Biochemist: The target is a YozE SAM-like domain-containing protein from Vagococcus, possibly just one domain of it, and the binder is a nanobody.

Target sequence: MRNKSFHQFVQTKRNPKATDALATLAEEICQDSQFPRFSTEYNEISRYLEDSVNYVQSMDHFDVLWQQYEENT

Starting nanobody: QVKLEESGGGSVQAGGSLRLSCAASGHTFNRLRMGWFRQVPGKEREGVARILVKSGSTWYADSVRDRFTISQDNAKNTVYLQMNSLKLEDTAIYYCTLTSYQLGGEVTINTVWGQGTQVTVSS

Predicted complex (target, then binder):
């Protein structure tokens, strides 16, 4: 059972000075005011990122962040 | 070096079912995802289904949701695609994928593709 949402997890990974793909995606997620901020559900977040935003270069990067989230909760 | 081998393709009448298998051989440390794509000649490949190796979380394209089911047997490094209620538009070459990653100063993503297996749905 998770006490932290994916969005909350990603906020802990923010590094505005980093330019790598994972850091770039993390920053975009944190700046996205429409992001499902309380979600812990892969399908909900995955569909949101695929359907509703234009800042995802590759869903591979999201899946890596998701695995990190799973490993830390 | 990782290799993927698909099997289970073939011809079936509309409304029928097929089960695809994809076995991975070789070694990777950071397996992320296995999945299926399909391609109709003259069109771009499209994602069909994927499963995250560690959590078992799944995703499906809208065109196949409720008809196709992806599953895995991690002891055999194998993923399956159960395709039910097949339609003419499901005719395509189906490709298995395995995606792995490495962390460093930058993330490195590596995706291996199978050779493809033909699925043909006829009326």
């Amino acid at each position: 059972m998770r006490n932290k949402s994916f969005h909350q997890f990603v906020q802990t990974k923010r590094n505005p000075k980093a330019t790598d793909a994972l850091a770039t995606l993390a920053e975009e997620i944190c700046q996205d005011s429409q992001f499902p901020r309380f979600s812990t559900e892969y399908n909900e977040i995955s569909r949101y990122l695929e359907d509703s935003v234009n800042y995802v270069q590759s869903m591979d990067h999201f899946d890596v962040l998701w695995q990190q989230y799973e490993e830390n909760t | 070096q990782v290799k993927l081998e698909e099997s289970g393709g073939g011809s079936v009448q509309a409304g029928g079912s097929l089960r695809l298998s994809c076995a991975a051989s070789g070694h990777t440390f950071n397996r992320l995802r296995m999945g299926w794509f399909r391609q109709v000649p003259g069109k771009e490949r499209e994602g069909v289904a994927r499963i995250l190796v560690k959590s078992g979380s799944t995703w499906y394209a809208d065109s196949v949701r409720d008809r196709f089911t992806i599953s895995q047997d991690n002891a055999k490094n194998t993923v399956y695609l159960q395709m039910n209620s097949l339609k003419l538009e499901d005719t395509a070459i189906y490709y298995c994928t395995l995606t792995s990653y490495q962390l460093g100063g930058e993330v490195t993503i590596n995706t291996v593709w199978g050779q493809g297996t033909q699925v043909t749905v006829s009326s």

Where is the site?

Structural biologist: It is mostly helical, spanning parts of target residues 42 to 51 and 59 to 71, plus a patch at 19 to 22. Numbering is sequential along each chain, without an antibody scheme. All structures and binding outcomes here are computed, not measured. Each design is compared with the parent, the best design up to that point.

Biochemist: Does I to Q at position 109 make a better or a worse binder?

Structural biologist: A far worse one, by prediction. The binder's I109, in CDR3, rests against target D60, and with glutamine the complex cannot be placed reliably. Although D60 is charged, this contact may need a nonpolar partner.

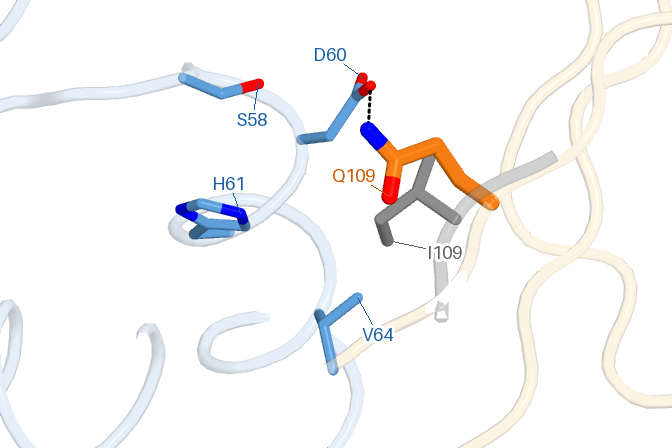
I to Q at binder position 109 near target D60, H61 and V64, with the old side chain gray, the new one orange and target residues blue. Throughout, dashed lines are the polar contacts of just the one model drawn; only those that persist from model to model count as bonds in the text.

Biochemist: Verdict on I to D at position 109?

Structural biologist: Strongly detrimental in the prediction, again with no dependable binding geometry. Aspartate removes the same hydrophobic surface and would put a negative charge beside target D60. The parent keeps isoleucine.

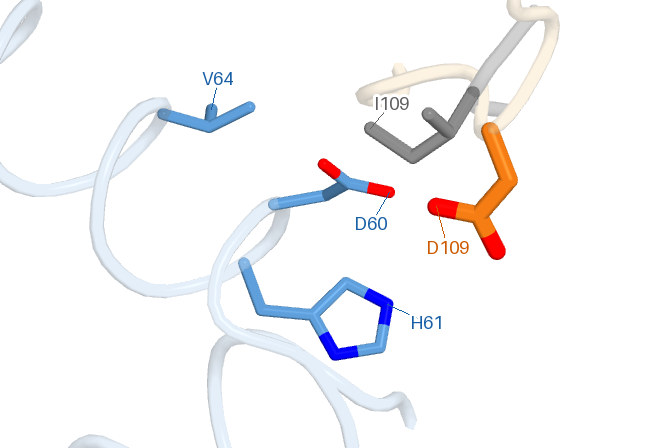
I to D at position 109, laid onto the parent's pose, near target D60, H61 and V64.

Biochemist: With R to Y at position 33 and G to R at position 105, is the design stronger or weaker than the parent?

Structural biologist: Much weaker, as modelled, and its position on the target is uncertain. The binder's R33, in CDR1, forms salt bridges with target D60 and D63, which tyrosine cannot do. Its G105, in CDR3, only grazes target D20. The lost charge pairing is the likelier cause, but this design cannot separate the edits.

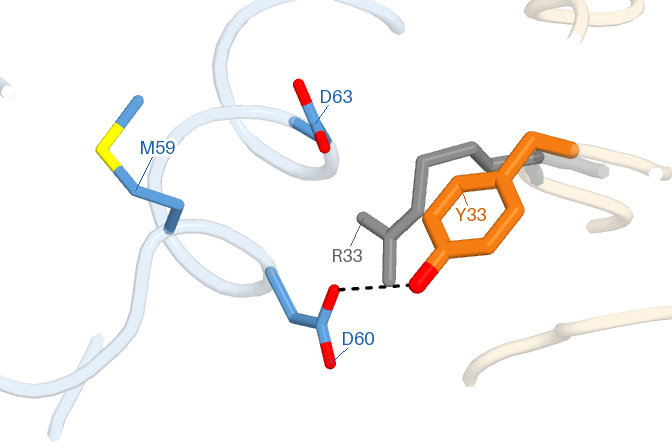
R to Y at position 33, with target M59, D60 and D63.

Biochemist: Does S to Y at position 55 cost affinity?

Structural biologist: No, it gains predicted affinity. In the binder's CDR2, serine touches only target E70, whereas tyrosine lies along Q67, E70 and E71. The binder's S57 also gains a hydrogen bond to E70. The broad ring probably covers helix surface that serine leaves open. This design becomes the parent.

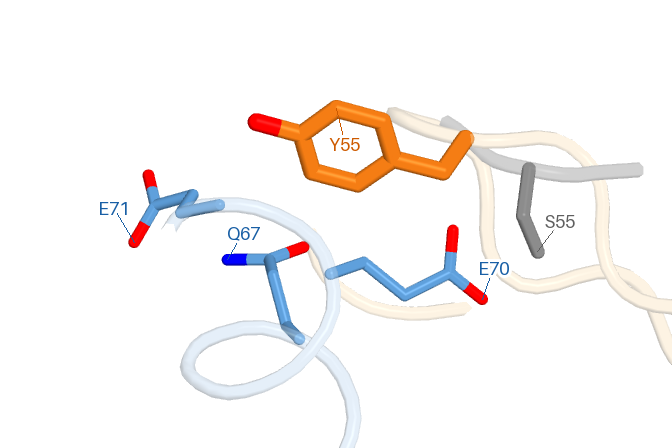
S to Y at position 55, with target Q67, E70 and E71.

Biochemist: Is the binder better or worse with R to D at position 33?

Structural biologist: Far worse, the prediction says. The salt bridges to target D60 and D63 give way to an acid facing acids, which should repel. The binder's R50 picks up a salt bridge to D63 and its W59 settles against target E50, but its T58 loses a backbone hydrogen bond to target N43.

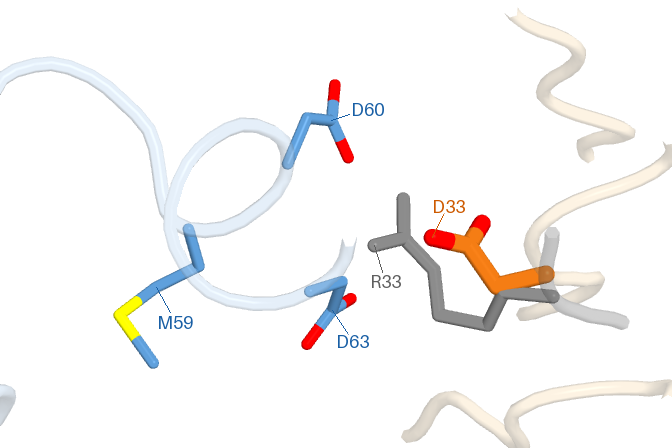
R to D at position 33, with target M59, D60 and D63.

Biochemist: And the verdict on G to H at position 105?

Structural biologist: Neutral, as computed. Histidine only brushes target D20, just as glycine does, so the added ring seems to find little to engage. The parent keeps glycine.

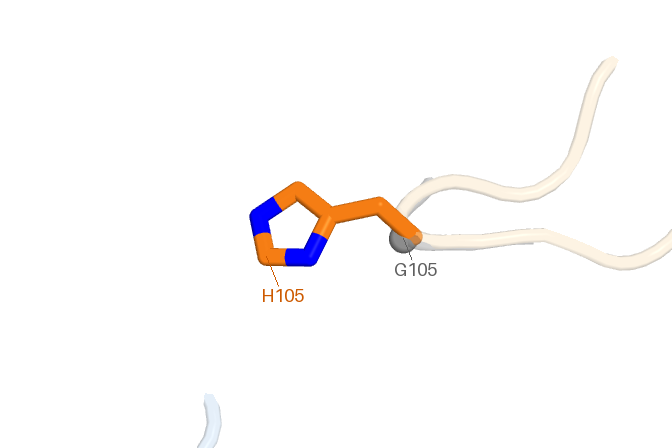
G to H at position 105, with no target residue close enough to be drawn.

Biochemist: Is a design with Y to I at position 55 and S to G at position 57 stronger or weaker?

Structural biologist: It is predicted to be much weaker. Isoleucine keeps target E70 but lets go of Q67 and E71. Glycine gives up serine's contact with target Y42 and its hydrogen bond to E70, and the binder's T58 loses its backbone bond to target N43. Both edits thin the CDR2 contact, so either could be responsible.

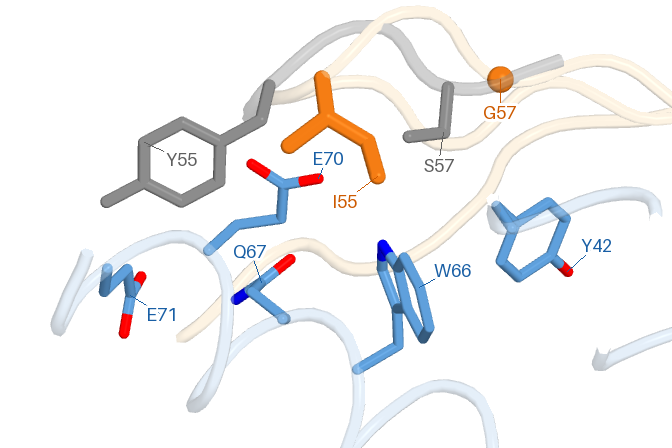
Y to I at position 55 and S to G at position 57, with target Y42, Q67, E70 and E71.

Biochemist: Does R to Y at position 33, on its own, lose affinity?

Structural biologist: Yes, predicted affinity falls steeply, and no trustworthy pose emerges. This edit is therefore damaging without any change at binder position 105. Since neutral tyrosine and acidic aspartate both fare badly here, I infer that target D60 and D63 need a positive partner.

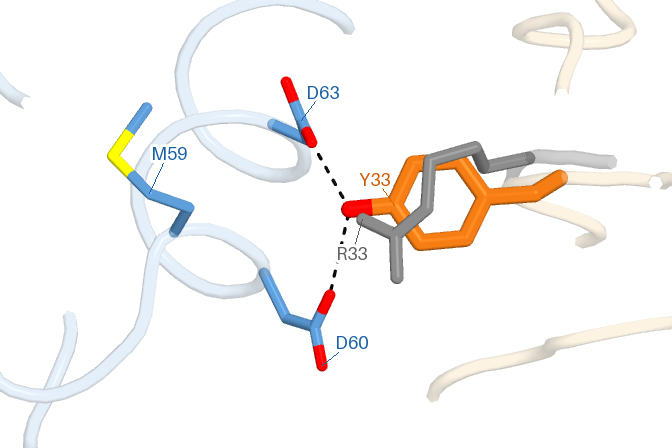
R to Y at position 33, beside target M59, D60 and D63.

Biochemist: Do F to I at position 29 and Y to S at position 55 make a better or a worse binder?

Structural biologist: A worse one, in the model. Binder position 29, in CDR1, has no lasting target contact with either residue. Serine at 55 retreats to target E70 alone, leaving Q67 and E71. That undoes the earlier improvement and could explain the drop, though an effect of position 29 on the loop's shape remains possible.

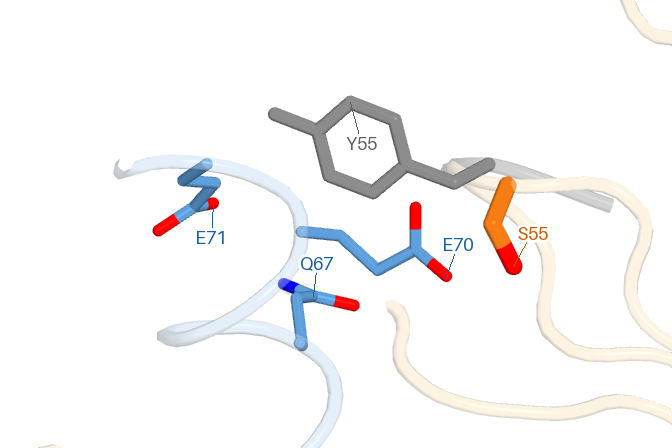
Y to S at position 55, with target Q67, E70 and E71.

Biochemist: Verdict on R to Q at position 50 with T to A at position 58?

Structural biologist: Heavily detrimental to predicted binding. The binder's R50, in CDR2, hydrogen-bonds to target Y42 and S46 and forms a salt bridge with target E50. Shorter, uncharged glutamine holds none of these. Alanine at 58 merely skims target Y42 and N43, without the backbone bond to N43, and the binder's Y60 loses its backbone bond to target R47. I suspect the arginine matters more, but neither edit is isolated.

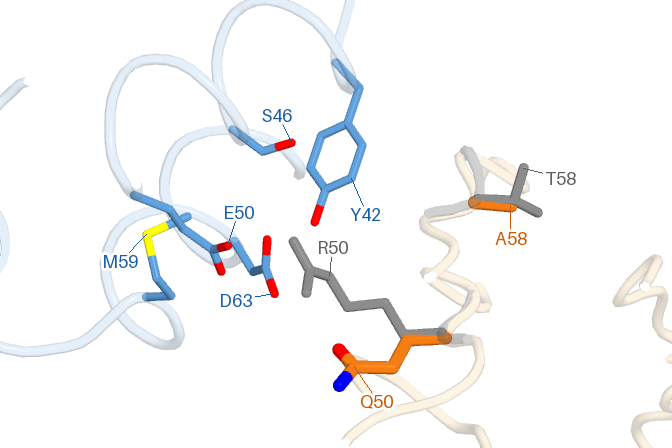
R to Q at position 50 and T to A at position 58, with target Y42, S46, E50 and D63.

Biochemist: Stronger or weaker than the parent with L to E at position 32 and Y to G at position 101?

Structural biologist: Far weaker by prediction, with no settled placement on the target. In the parent, the binder's L32 nestles against target D63, V64 and Q67, while its Y101 touches V64 and hydrogen-bonds to Q67. Glutamate would bring like charge toward D63 and glycine removes the ring, so together they probably strip the nonpolar cover from V64.

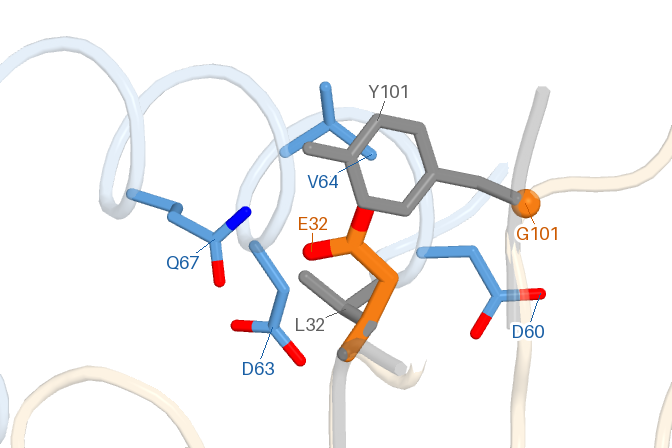
L to E at position 32 and Y to G at position 101, laid onto the parent's pose, with target D63, V64 and Q67.

Biochemist: Is affinity lost with Y to D at position 55?

Structural biologist: Yes, a great deal of predicted affinity. Aspartate hydrogen-bonds to target W66 and still touches E70, but it sets a negative charge beside that glutamate and abandons Q67 and E71. The binder's S57 loses its bond to E70, although its Y101 gains contact with Q67. Repulsion and reduced coverage likely outweigh the gains.

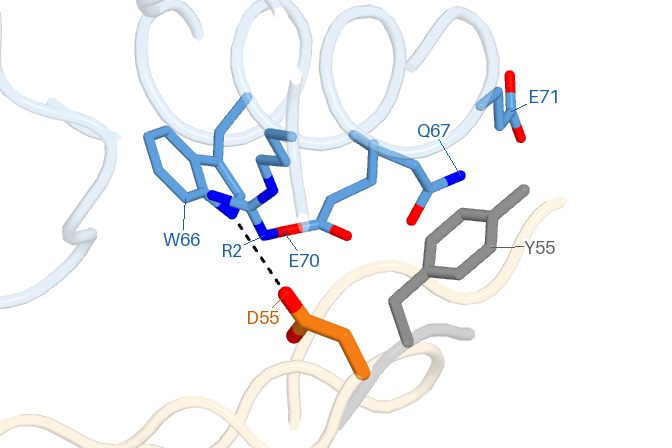
Y to D at position 55, with target W66, Q67, E70 and E71.

Biochemist: Better or worse with S to L at position 57 and V to I at position 107?

Structural biologist: Worse, as predicted for the pair. Leucine touches target Y42, W66 and E70 but cannot make serine's hydrogen bond to E70, and the binder's L52 loses contact with W66. In CDR3, isoleucine at 107 keeps target L22 and adds V64, while the binder's I109 reaches target H61. The extra packing may not repay what CDR2 gives up.

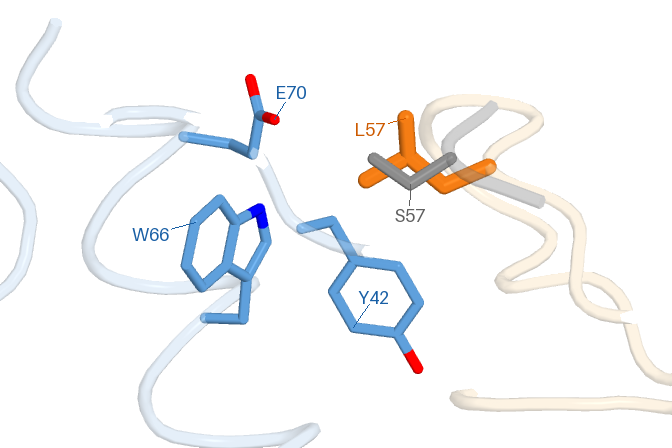
S to L at position 57, with target Y42, W66 and E70.

Biochemist: Verdict on L to V at position 52 with Y to F at position 101?

Structural biologist: Severely detrimental in the prediction, leaving the binding mode unresolved. The binder's L52 fits against target Y42, D63 and W66, and valine may be too short to do so. Phenylalanine retains the ring of Y101 but lacks the hydroxyl, the likely partner of target Q67. Both edits are conservative, and the cost cannot be assigned to either.

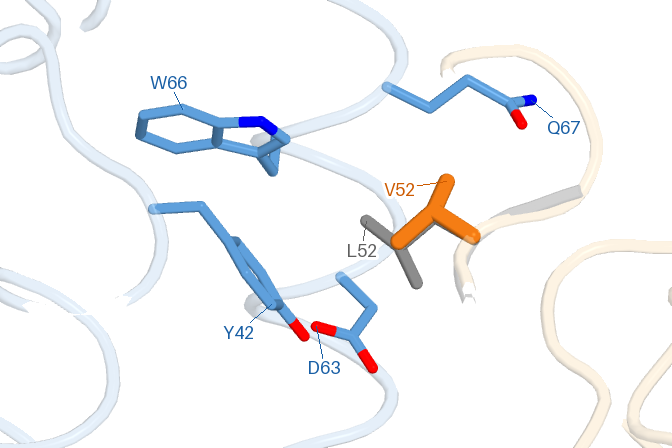
L to V at position 52, laid onto the parent's pose, with target Y42, D63 and W66.

Biochemist: Is the design with T to D at position 99 and E to M at position 106 stronger or weaker?

Structural biologist: Much weaker, as computed. The binder's E106 leans on target D20, despite their like charges, and hydrogen-bonds to the backbone of target A21. Methionine makes no stable contact. The binder's T99 lightly touches target D60, and aspartate loses even that. The missing hydrogen bond or the new acid near D60 could each contribute.

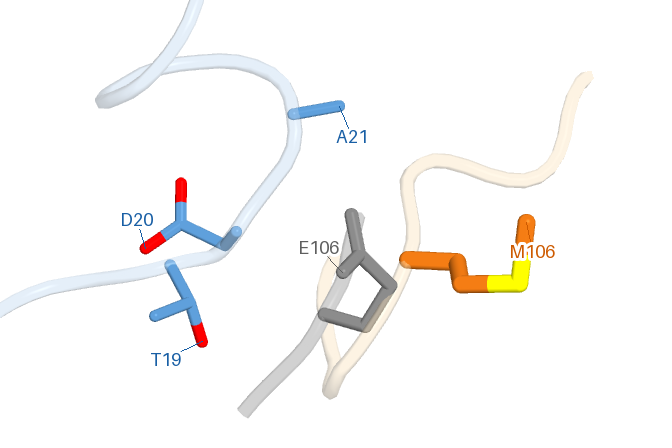
E to M at position 106, with target T19, D20 and A21.

Biochemist: Do S to N at position 57 and W to Y at position 59 cost affinity?

Structural biologist: No, predicted affinity rises. Asparagine preserves the contact with target Y42 and the hydrogen bond to E70. Tyrosine sits against target N43, S46, R47 and E50, which tryptophan only skims in the parent. The binder's I109 gains target H61, while its Y60 loses the backbone bond to R47. The smaller ring may fit this helix better, but the gain belongs to the pair, and both edits are kept.

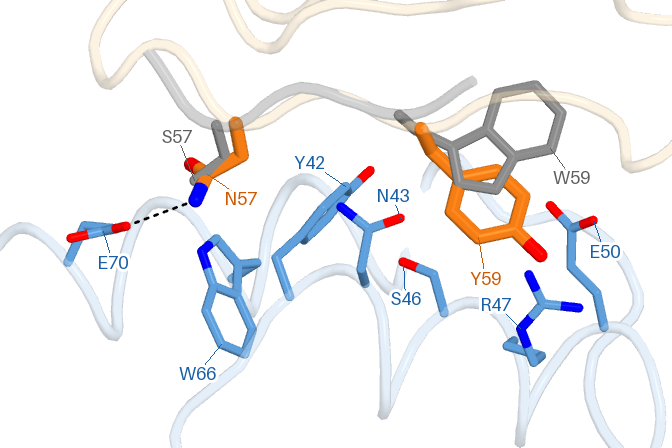
W to Y at position 59 and S to N at position 57, with target Y42, N43, S46, R47, E50 and E70.

Biochemist: Which design is best overall?

Structural biologist: The one carrying S to Y at position 55, S to N at position 57 and W to Y at position 59, all in CDR2. It is predicted to bind far better than the start, with a confidently modelled interface.

Final nanobody: QVKLEESGGGSVQAGGSLRLSCAASGHTFNRLRMGWFRQVPGKEREGVARILVKYGNTYYADSVRDRFTISQDNAKNTVYLQMNSLKLEDTAIYYCTLTSYQLGGEVTINTVWGQGTQVTVSS

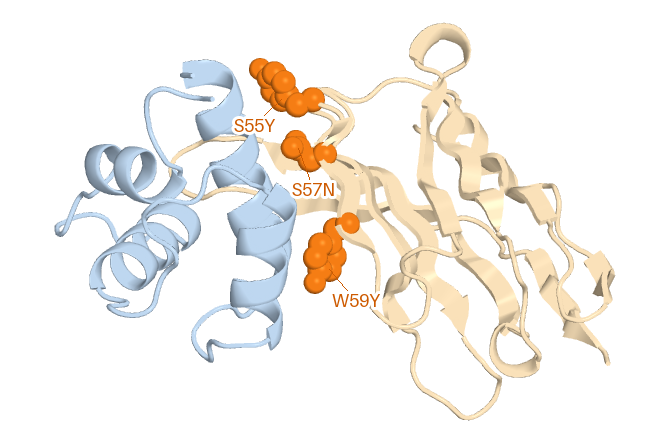
The whole final complex, with the target pale blue, the binder pale orange and side chains that differ from the start as orange spheres.

Biochemist: What does this target want from a binder?

Structural biologist: The predictions favor positive charge facing its acids: binder R33 at target D60 and D63, and binder R50 at target E50 and D63. They also favor close packing, with the binder's Y55 along target Q67, E70 and E71, and its I109 against target D60 and H61.

Evidence from paired edits is less certain. It favors keeping binder L32 and Y101 over target V64 and Q67, binder L52 against target Y42 and W66, and binder E106 by the backbone of target A21. It also points to a small hydrogen-bonding side chain at binder position 57 and tyrosine at 59.

The predictions argue against acids at binder positions 33, 55 and 109, against removing the positive charge at 33, and against trading the isoleucine at 109 for a polar side chain.